Variants of an antibody Fv against a Bacillota dihydroorotate dehydrogenase

The starting design was an antibody Fv that sat, mainly through its heavy-chain loops, against helices and neighboring loops of a Bacillota dihydroorotate dehydrogenase. All structures here, and every gain, loss or tie, were computed rather than measured.

Target sequence, possibly one domain of the enzyme: MSVFVVGGDRIQTIKENLKEMGFNKISHVTGRRTRHRKIQVPTNTDLVLILTDYVGHTVVESIKEQSKSQNTRIVYSRRAWTSIEKTLKNTIGEN

Starting design: VH: QVQLVQSGAEVKKPGASVKVSCKAFGYIYRYSLIHWVRQAPGQGLEWVGWILRKFGQTNYAQKFQGRVTMTRDTSISTAYMELSRLRSDDTAVYYCARSLNLQLYLGIWGQGTMVTVSS VL: DIQMTQSPSSVSASVGDRVTIACRASESVGDKLNWYQQRPGKAPQLLIYAASTLQSGVPSRFSGSGSGTDFTLTINSLQPEDFATYYCQQSASRSWTFGGGTKLEIK

In silico complex, binder last:
């Protein structure tokens, strides 16, 4: 199960918690300073997690378009783990 | 590493209930699902359901809805499956097994608990 | 529920043989298909997950293939310890289901 995290500078604690949930591939980009919206969603991404406090609107729209074409689920959360956990709780057990 | 150890064999009469325990040794992740799978003598595997360790949420196979209750006590790393209104065709070995919440397979299994229902 | 049909229900083979076991789902499960080995008197053990990924410690003579509805477990060059019952299992839906099993016996 792979997740692409967009936003935040240092997310080591978030990565460790995502690994505990069972994600075995975790990619991250900061989502800032994207002059040409060059952020690419990796192929075979199962979930995109956008940390809303750290990502510009145009970056979000680019990710939405790429995720739609790849049929990749997107979730949005604040950076705090309790917020991410709550957001991912609806994904927990859905399979 | 991680081990699941189940309670001992049970003999019950029809109409009774049974509660089987599954204790985890080693680090079990807080988002683990503890599944229960049963196997009647000489038969295949049948999924009963799971409980999510962190939140206590459950998901039961339709066949068992209304007769099965899964609980856990995180303070002792133990999950439970209770099956009520037992009948002879509930005679089986009951296994617990773990998946992480987003893993889609059962990588760790308990040794099984034989439950015999006879008059 | 998604029904899982295994074939054959049993197979006799000799050490060194190549054996294939088929598993069919009643509707698409994508790659959410796992294989388990159960030796007599023992709990099942995971062999393969996500249709074709070997679990850590599983010998390379085991392989899985397929996607959607049709899946195959292949055992190359059978060893004495491979005589067991094999189960496929889908995890694509909220209700997980197993195939009926394939018993692999020594000839």
């Amino acid at each position: 199960m792979s997740v692409f995290v967009v936003g935040g500078d240092r997310i080591q604690t978030i990565k460790e918690n995502l690994k505990e949930m069972g994600f075995n591939k975790i990619s991250h980009v900061t989502g800032r300073r994207t002059r040409h919206r060059k952020i690419q969603v990796p192929t075979n991404t199962d979930l995109v997690l956008i940390l809303t406090d750290y990502v510009g609107h145009t970056v979000v729209e680019s990710i939405k378009e790429q995720s739609k074409s790849q049929n990749t689920r997107i979730v949005y959360s604040r950076r705090a783990w309790t917020s991410i956990e709550k957001t991912l709780k609806n994904t927990i057990g859905e399979n | 590493q991680v081990q699941l150890v189940q309670s001992g064999a049970e003999v019950k009469k029809p109409g009774a209930s049974v509660k089987v325990s599954c204790k985890a040794f080693g680090y079990i992740y807080r988002y683990s699902l503890i599944h229960w799978v049963r196997q009647a003598p000489g038969q295949g595997l049948e999924w009963v359901g799971w409980i999510l360790r962190k939140f206590g949420q459950t998901n039961y196979a339709q066949k068992f809805q209304g007769r099965v209750t899964m609980t856990r006590d995180t303070s002792i790393s133990t999950a439970y499956m209770e099956l009520s209104r037992l009948r002879s065709d509930d005679t089986a070995v009951y296994y617990c097994a773990r998946s992480l919440n987003l893993q889609l397979y059962l990588g760790i299994w308990g040794q099984g608990t034989m439950v015999t229902v006879s008059s | 529920d998604i029904q899982m049909t295994q074939s054959p229900s049993s197979v006799s083979a000799s050490v060194g043989d190549r054996v294939t076991i088929a598993c069919r789902a009643s509707e698409s499960v994508g790659d959410k298909l796992n294989w388990y080995q159960q030796r007599p008197g023992k709990a099942p053990q995971l062999l393969i997950y996500a249709a074709s990924t070997l679990q850590s410690g599983v010998p390379s003579r085991f392989s899985g293939s397929g996607s959607g509805t049709d899946f195959t477990l292949t055992i190359n060059s059978l060893q004495p310890e491979d005589f067991a019952t094999y189960y496929c299992q889908q995890s694509a839906s909220r209700s997980w289901t197993f195939g009926g099993g394939t018993k692999l016996e020594i000839k």

Binder residues carry H: for the heavy chain or L: for the light chain, and target residues have no prefix. Numbering is sequential along each chain and follows no antibody scheme.

In CDR-H1, H:R30 formed a salt bridge with E20 and a hydrogen bond to N17, while H:Y31 lay against E20, M21, W81 and E85. CDR-H2 met the helix bearing E85 and K89 and the loop after it. CDR-H3 covered M1, the stretch from M21 to F23 and the target's tail, where the backbone of L:S91 also bonded to N95. Each trial made one or more swaps in the best design so far, called the baseline.

Trial 1 combined H:Y29→F with L:R94→S. Relative to the starting design, the pair was predicted to disfavor complex formation. H:Y29 had rested against E20, and L:R94, in CDR-L3, had only grazed G93, E94 and N95. The swaps removed a hydroxyl and a positive charge, but the variant could not be placed reliably on the target, so the cause remained unclear. Neither swap was kept.

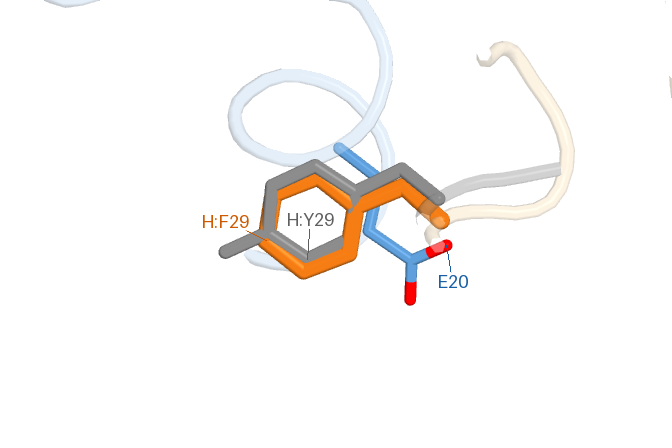
H:Y29→F beside target E20, with the old side chain gray, the new one orange and the target blue. Throughout, dashed lines are the polar contacts of just the one model drawn; the text counts only contacts that most of the models share.

Trial 2 made H:L102→Y in CDR-H3. The computed outcome for engagement of the target was a large improvement. Leucine had contacted M1, M21, G22 and F23, its backbone hydrogen-bonded to that of M21. Tyrosine kept all this, added a backbone bond with M1, reached I92, and hydrogen-bonded to T91 and the backbone of L88. The longer aromatic side chain probably filled the space between these target segments better.

Elsewhere, H:W50 met I92, H:L104 met M1 and L:K32 formed a salt bridge with D46. H:Y27 stopped leaning on E20, and hydrogen bonds from H:N101 to G93 and L:S91 to N95 were lost. This variant became the baseline.

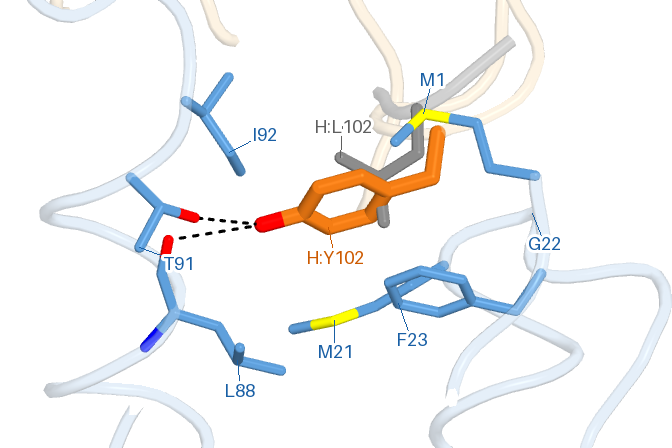
H:L102→Y among target M1, M21, G22, F23, L88, T91 and I92.

Trial 3 made H:Y31→H, and predicted binding suffered badly. The tyrosine had spanned the E20 and E85 helices, hydrogen-bonding to W81 and E85. Histidine is smaller and more polar and may have been unable to bridge them, although there was no dependable model of the complex to show this. The baseline stood.

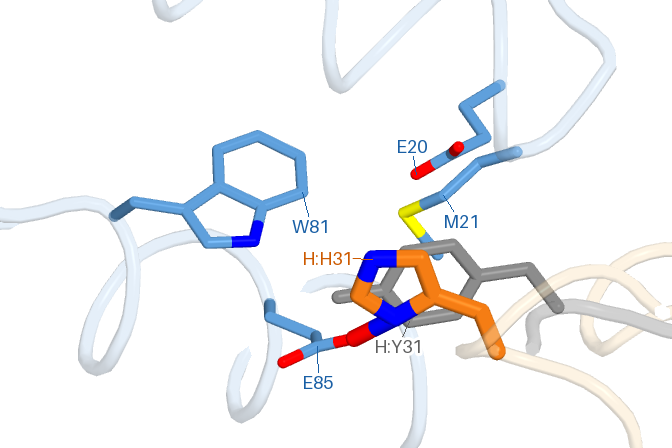
H:Y31→H with target E20, M21, W81 and E85.

Trial 4 paired H:Y29→L with H:F55→S. Against the baseline, the swaps seemed to favor complex formation in the prediction. H:Y29 had by then no lasting contact with the target, and leucine only brushed E20. In CDR-H2, H:F55 had lain against E85 and K89, whereas serine made no consistent contact. A phenyl ring beside those charged residues was apparently dispensable, but the contacts did not explain the gain, and neither swap could be credited alone. Both were carried forward.

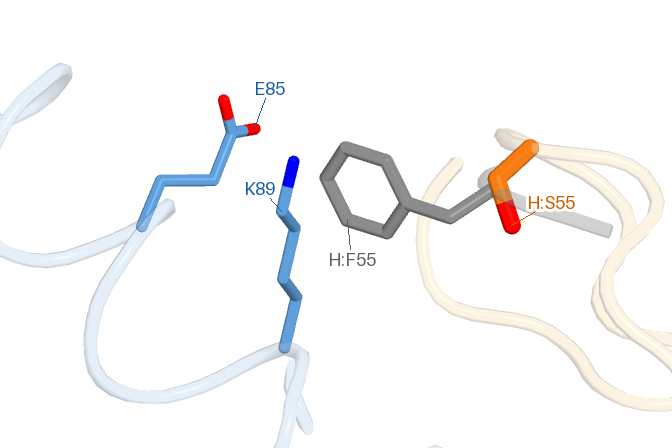
H:F55→S near target E85 and K89.

Trial 5 combined H:R30→M with H:Y102→W. The predicted result for target engagement was a large loss. Methionine could not replace the arginine's salt bridge with E20 and was a poor candidate for its hydrogen bond to N17. Tryptophan may have been too bulky for the tyrosine's place among M1, M21, F23 and L88. With no trustworthy placement of the variant, either swap or both could have been responsible, and both were dropped.

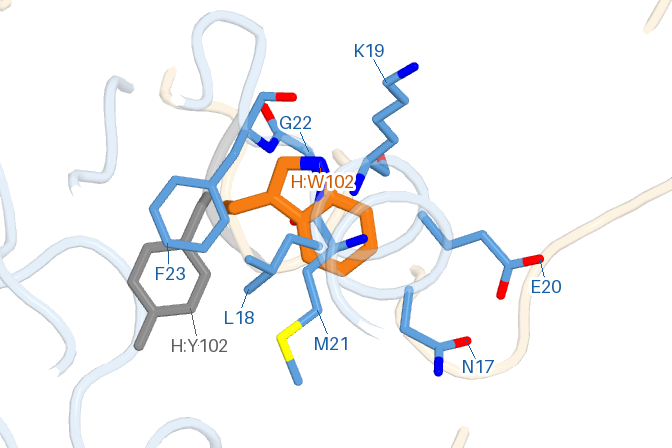
H:Y102→W laid onto the earlier design's pose, with target residues N17 through F23.

Trial 6 made H:N101→M in CDR-H3, and modelled binding improved. Asparagine had touched I92 and made backbone hydrogen bonds with M21 and G93. Methionine gave up the bond with G93, kept the one with M21, and settled against M21, L88, K89 and I92. A flexible nonpolar side chain plausibly suited this largely hydrophobic patch better than a short amide. New packing also appeared between H:R30 and E20, H:L52 and K89, and H:K54 and E85. The swap joined the baseline.

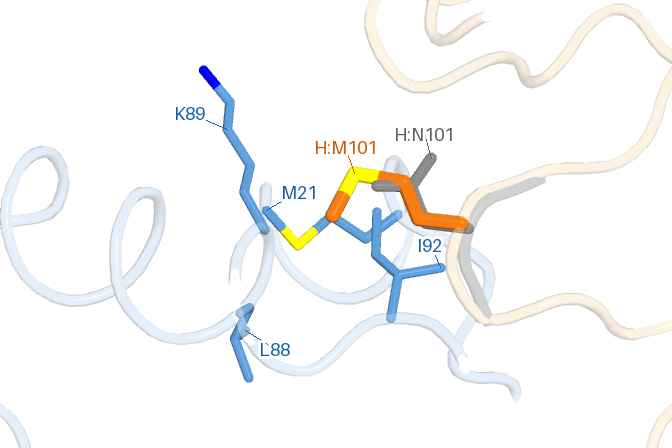
H:N101→M with target M21, L88, K89 and I92.

Trial 7 paired H:Y31→F with H:Q103→F. Compared with the baseline, they were predicted to strongly disfavor complex formation. Phenylalanine kept the ring of H:Y31 but lacked the hydroxyl, the likely source of its hydrogen bonds to W81 and E85. H:Q103 had only skimmed M21 and G22, and a ring there might have disturbed CDR-H3. No reliable complex emerged, so the missing hydroxyl was a reasonable but unproven explanation. Neither swap was retained.

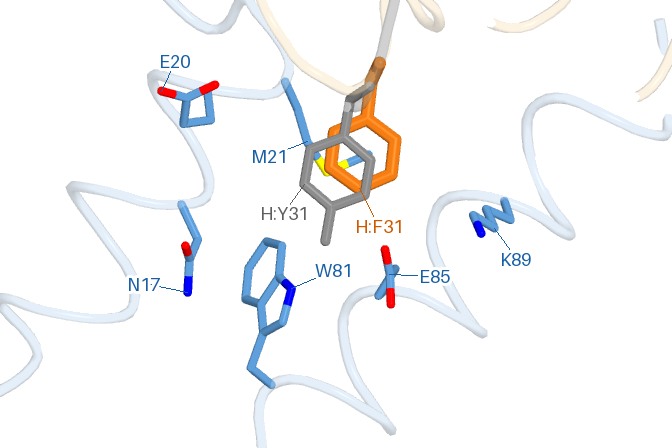
H:Y31→F with target N17, E20, M21, W81, E85 and K89.

Trial 8 combined H:Y31→H with H:M101→E. The computed effect on engagement was a severe loss, and the variant's position on the target was uncertain. Glutamate would have brought a charge to the nonpolar patch around M21, L88 and I92, which is usually costly. However, the histidine swap alone had caused a large predicted loss in trial 3, so the glutamate's share was unknown. The baseline was unchanged.

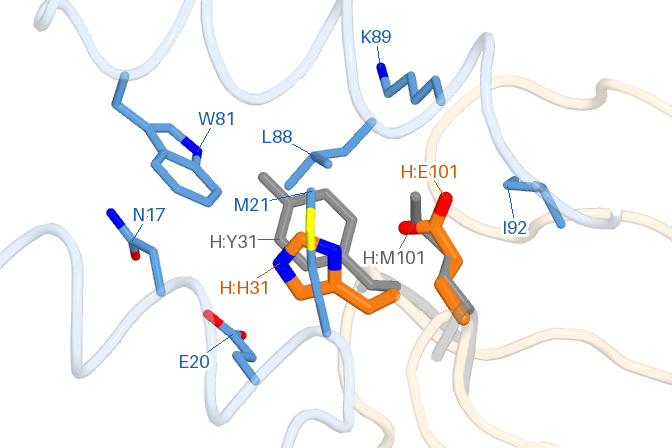
H:Y31→H and H:M101→E laid onto the earlier design's pose, with target residues including E20, M21, W81, L88 and I92.

Trial 9 made H:M101→H and L:A92→N, and predicted binding suffered. Histidine preserved the backbone bond with M21 and still met K89 and I92, but it no longer packed against M21 or L88. In CDR-L3, the backbone of L:A92 had hydrogen-bonded to N95, which the asparagine hardly reached. The packing of H:L52 with K89 and H:K54 with E85 also disappeared. Poorer coverage of the hydrophobic patch would fit trial 6, though the light-chain swap may have contributed. Both were set aside.

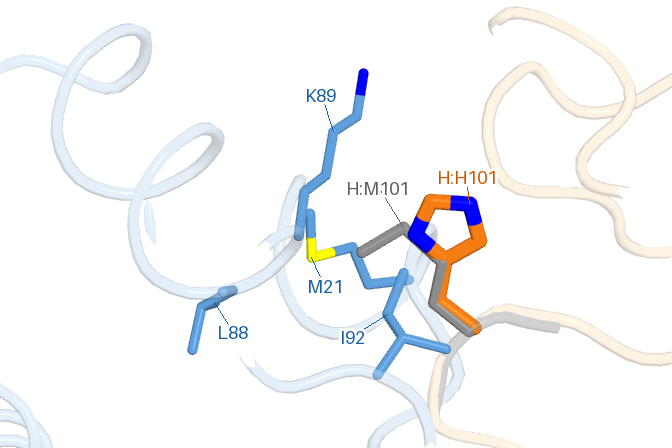
H:M101→H with target M21, L88, K89 and I92.

Trial 10 made L:K32→F in CDR-L1. Relative to the baseline, it seemed to leave modelled complex formation about the same. The lysine's salt bridge with D46 gave way to ring contacts with M1 and N95. The backbone of L:S91 regained its bond to N95, while H:R30 lost its packing against E20. These changes may have roughly cancelled, and the baseline kept lysine.

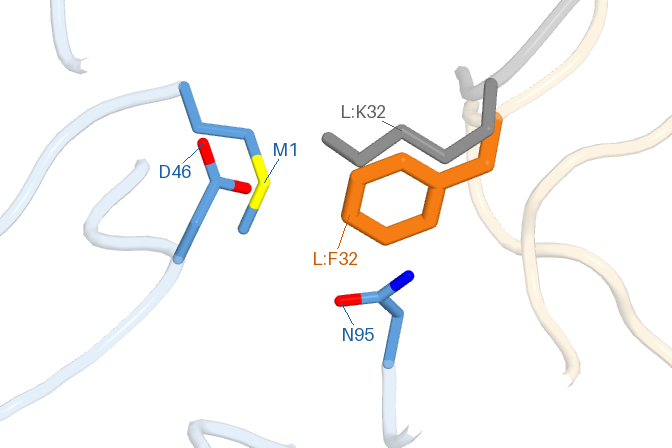
L:K32→F with target M1, D46 and N95.

Trial 11 made L:S93→T in CDR-L3. The predicted outcome for engagement was essentially no change. Serine and threonine both sat at the fringe of the interface, just touching G93 and N95, so the extra methyl group probably had little to meet. The swap was not adopted.

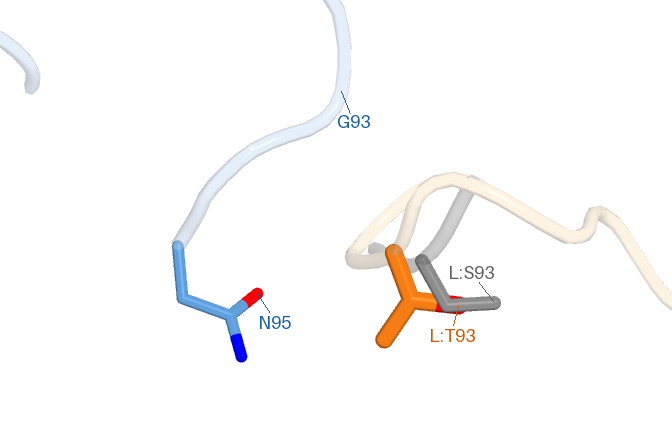
L:S93→T near target G93 and N95.

Trial 12 made L:S93→A, and computed binding was largely unaffected. Alanine had the same glancing contact with G93 and N95, suggesting that the serine hydroxyl contributed little. Serine stayed in the baseline.

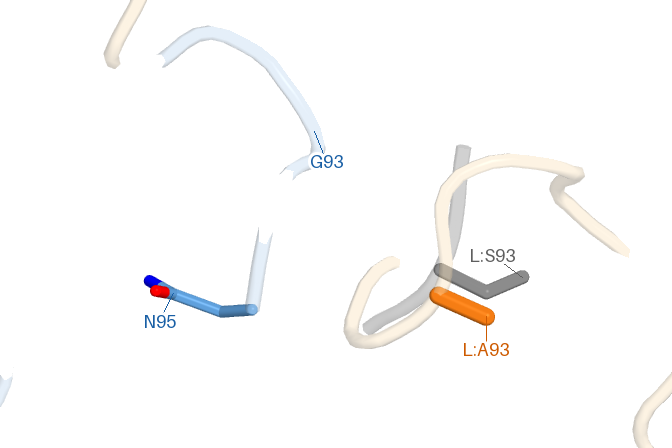
L:S93→A near target G93 and N95.

Trial 13 paired H:Y102→N with L:S93→D. Against the baseline, the pair was predicted to make complex formation much less favorable. Asparagine retained the backbone bonds with M1 and M21 and lay against M1, G22 and F23, but lost the tyrosine's packing with M21 and L88 and its hydrogen bond to the L88 backbone. H:K54 also came close to the like charge of K89. The aspartate remained peripheral, so the missing ring was the likelier cause, although a cost from the new negative charge could not be excluded. Neither swap was kept.

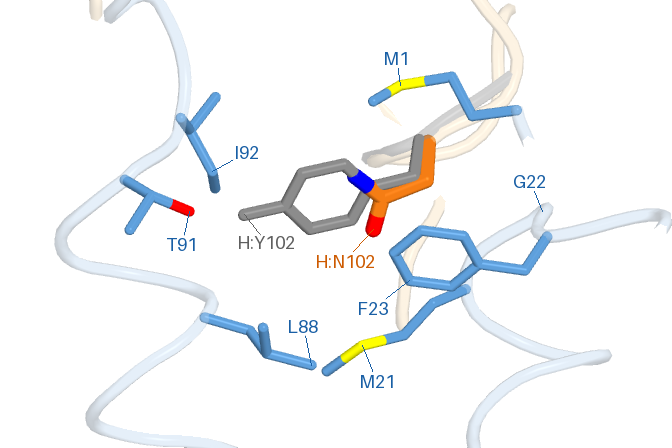
H:Y102→N among target M1, M21, G22, F23, L88, T91 and I92.

Trial 14 made H:Y31→R. The modelled consequence for engagement was a large loss. Arginine formed a salt bridge with E20 but gave up the tyrosine's packing and its hydrogen bonds to W81 and E85. Its neighbor H:R30 lost its hold on both E20 and N17, so the new salt bridge appeared merely to displace an existing one. A new contact between H:L33 and I92 did not compensate, and tyrosine stayed.

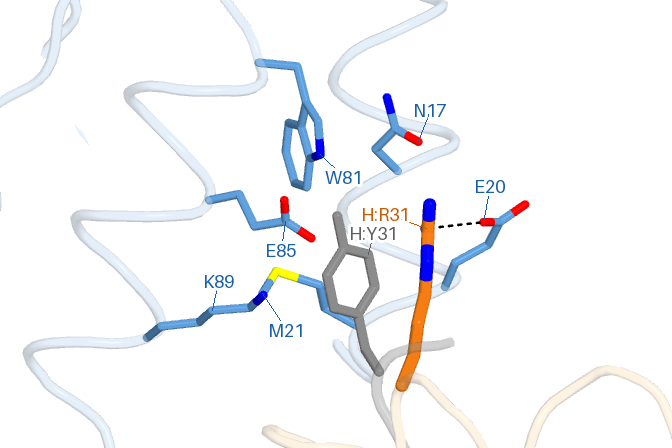
H:Y31→R with target N17, E20, M21, W81, E85 and K89.

Trial 15 combined H:Q57→E with H:Y102→F, and predicted binding was about unchanged. In CDR-H2, glutamine had faintly touched K89 and I92, and glutamate only grazed K89. Phenylalanine lost the hydrogen bond to the L88 backbone but preserved the backbone bonds with M1 and M21 and the packing against M1, M21, F23 and L88. Unless the swaps offset each other, the ring mattered more here than the hydroxyl. The baseline was retained.

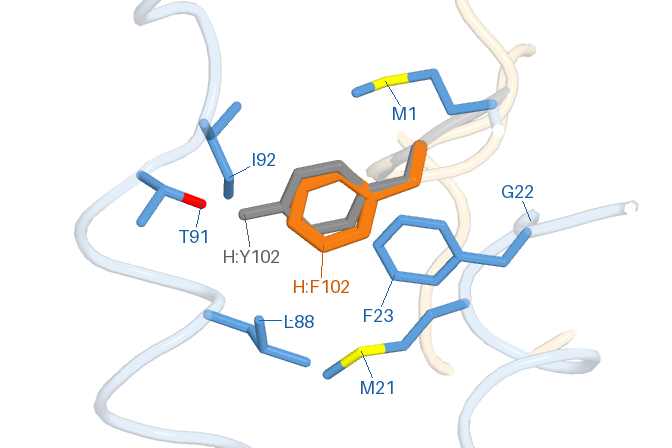
H:Y102→F among target M1, M21, G22, F23, L88, T91 and I92.

The best design overall was the variant from trial 6, carrying H:Y29→L, H:F55→S, H:N101→M and H:L102→Y. It ranked far above the start in predicted binding, and its interface was modelled with confidence.

Final design: VH: QVQLVQSGAEVKKPGASVKVSCKAFGYILRYSLIHWVRQAPGQGLEWVGWILRKSGQTNYAQKFQGRVTMTRDTSISTAYMELSRLRSDDTAVYYCARSLMYQLYLGIWGQGTMVTVSS VL: DIQMTQSPSSVSASVGDRVTIACRASESVGDKLNWYQQRPGKAPQLLIYAASTLQSGVPSRFSGSGSGTDFTLTINSLQPEDFATYYCQQSASRSWTFGGGTKLEIK

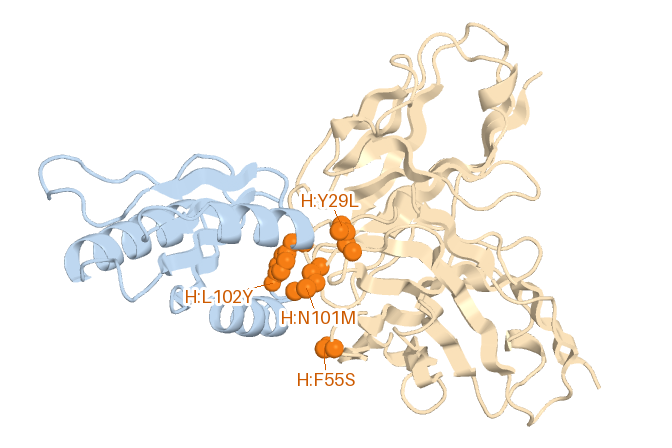
The whole final complex, with the target pale blue, the binder pale orange and the side chains that differ from the start as orange spheres.

Taken together, the predictions favored an interface carried by CDR-H3 and CDR-H1. They favored a six-membered aromatic ring at H:102, tyrosine or apparently phenylalanine, against M1, M21, F23 and L88, and a flexible nonpolar methionine at H:101 across M21, L88, K89 and I92. At H:31 they favored tyrosine, spanning the helices and hydrogen-bonding to W81 and E85. Arginine at H:30 supplied a charge partner for E20, although it was never swapped alone. There was more latitude at L:32 and L:93, and H:29 and H:55 did not need aromatic rings.

The clearest thing to avoid was replacing H:Y31, since every variant without it was predicted to bind far worse. On the less direct evidence of paired swaps, the predictions also disfavored a small polar side chain at H:102, polar or charged ones at H:101, and tryptophan at H:102 combined with loss of the charge at H:30.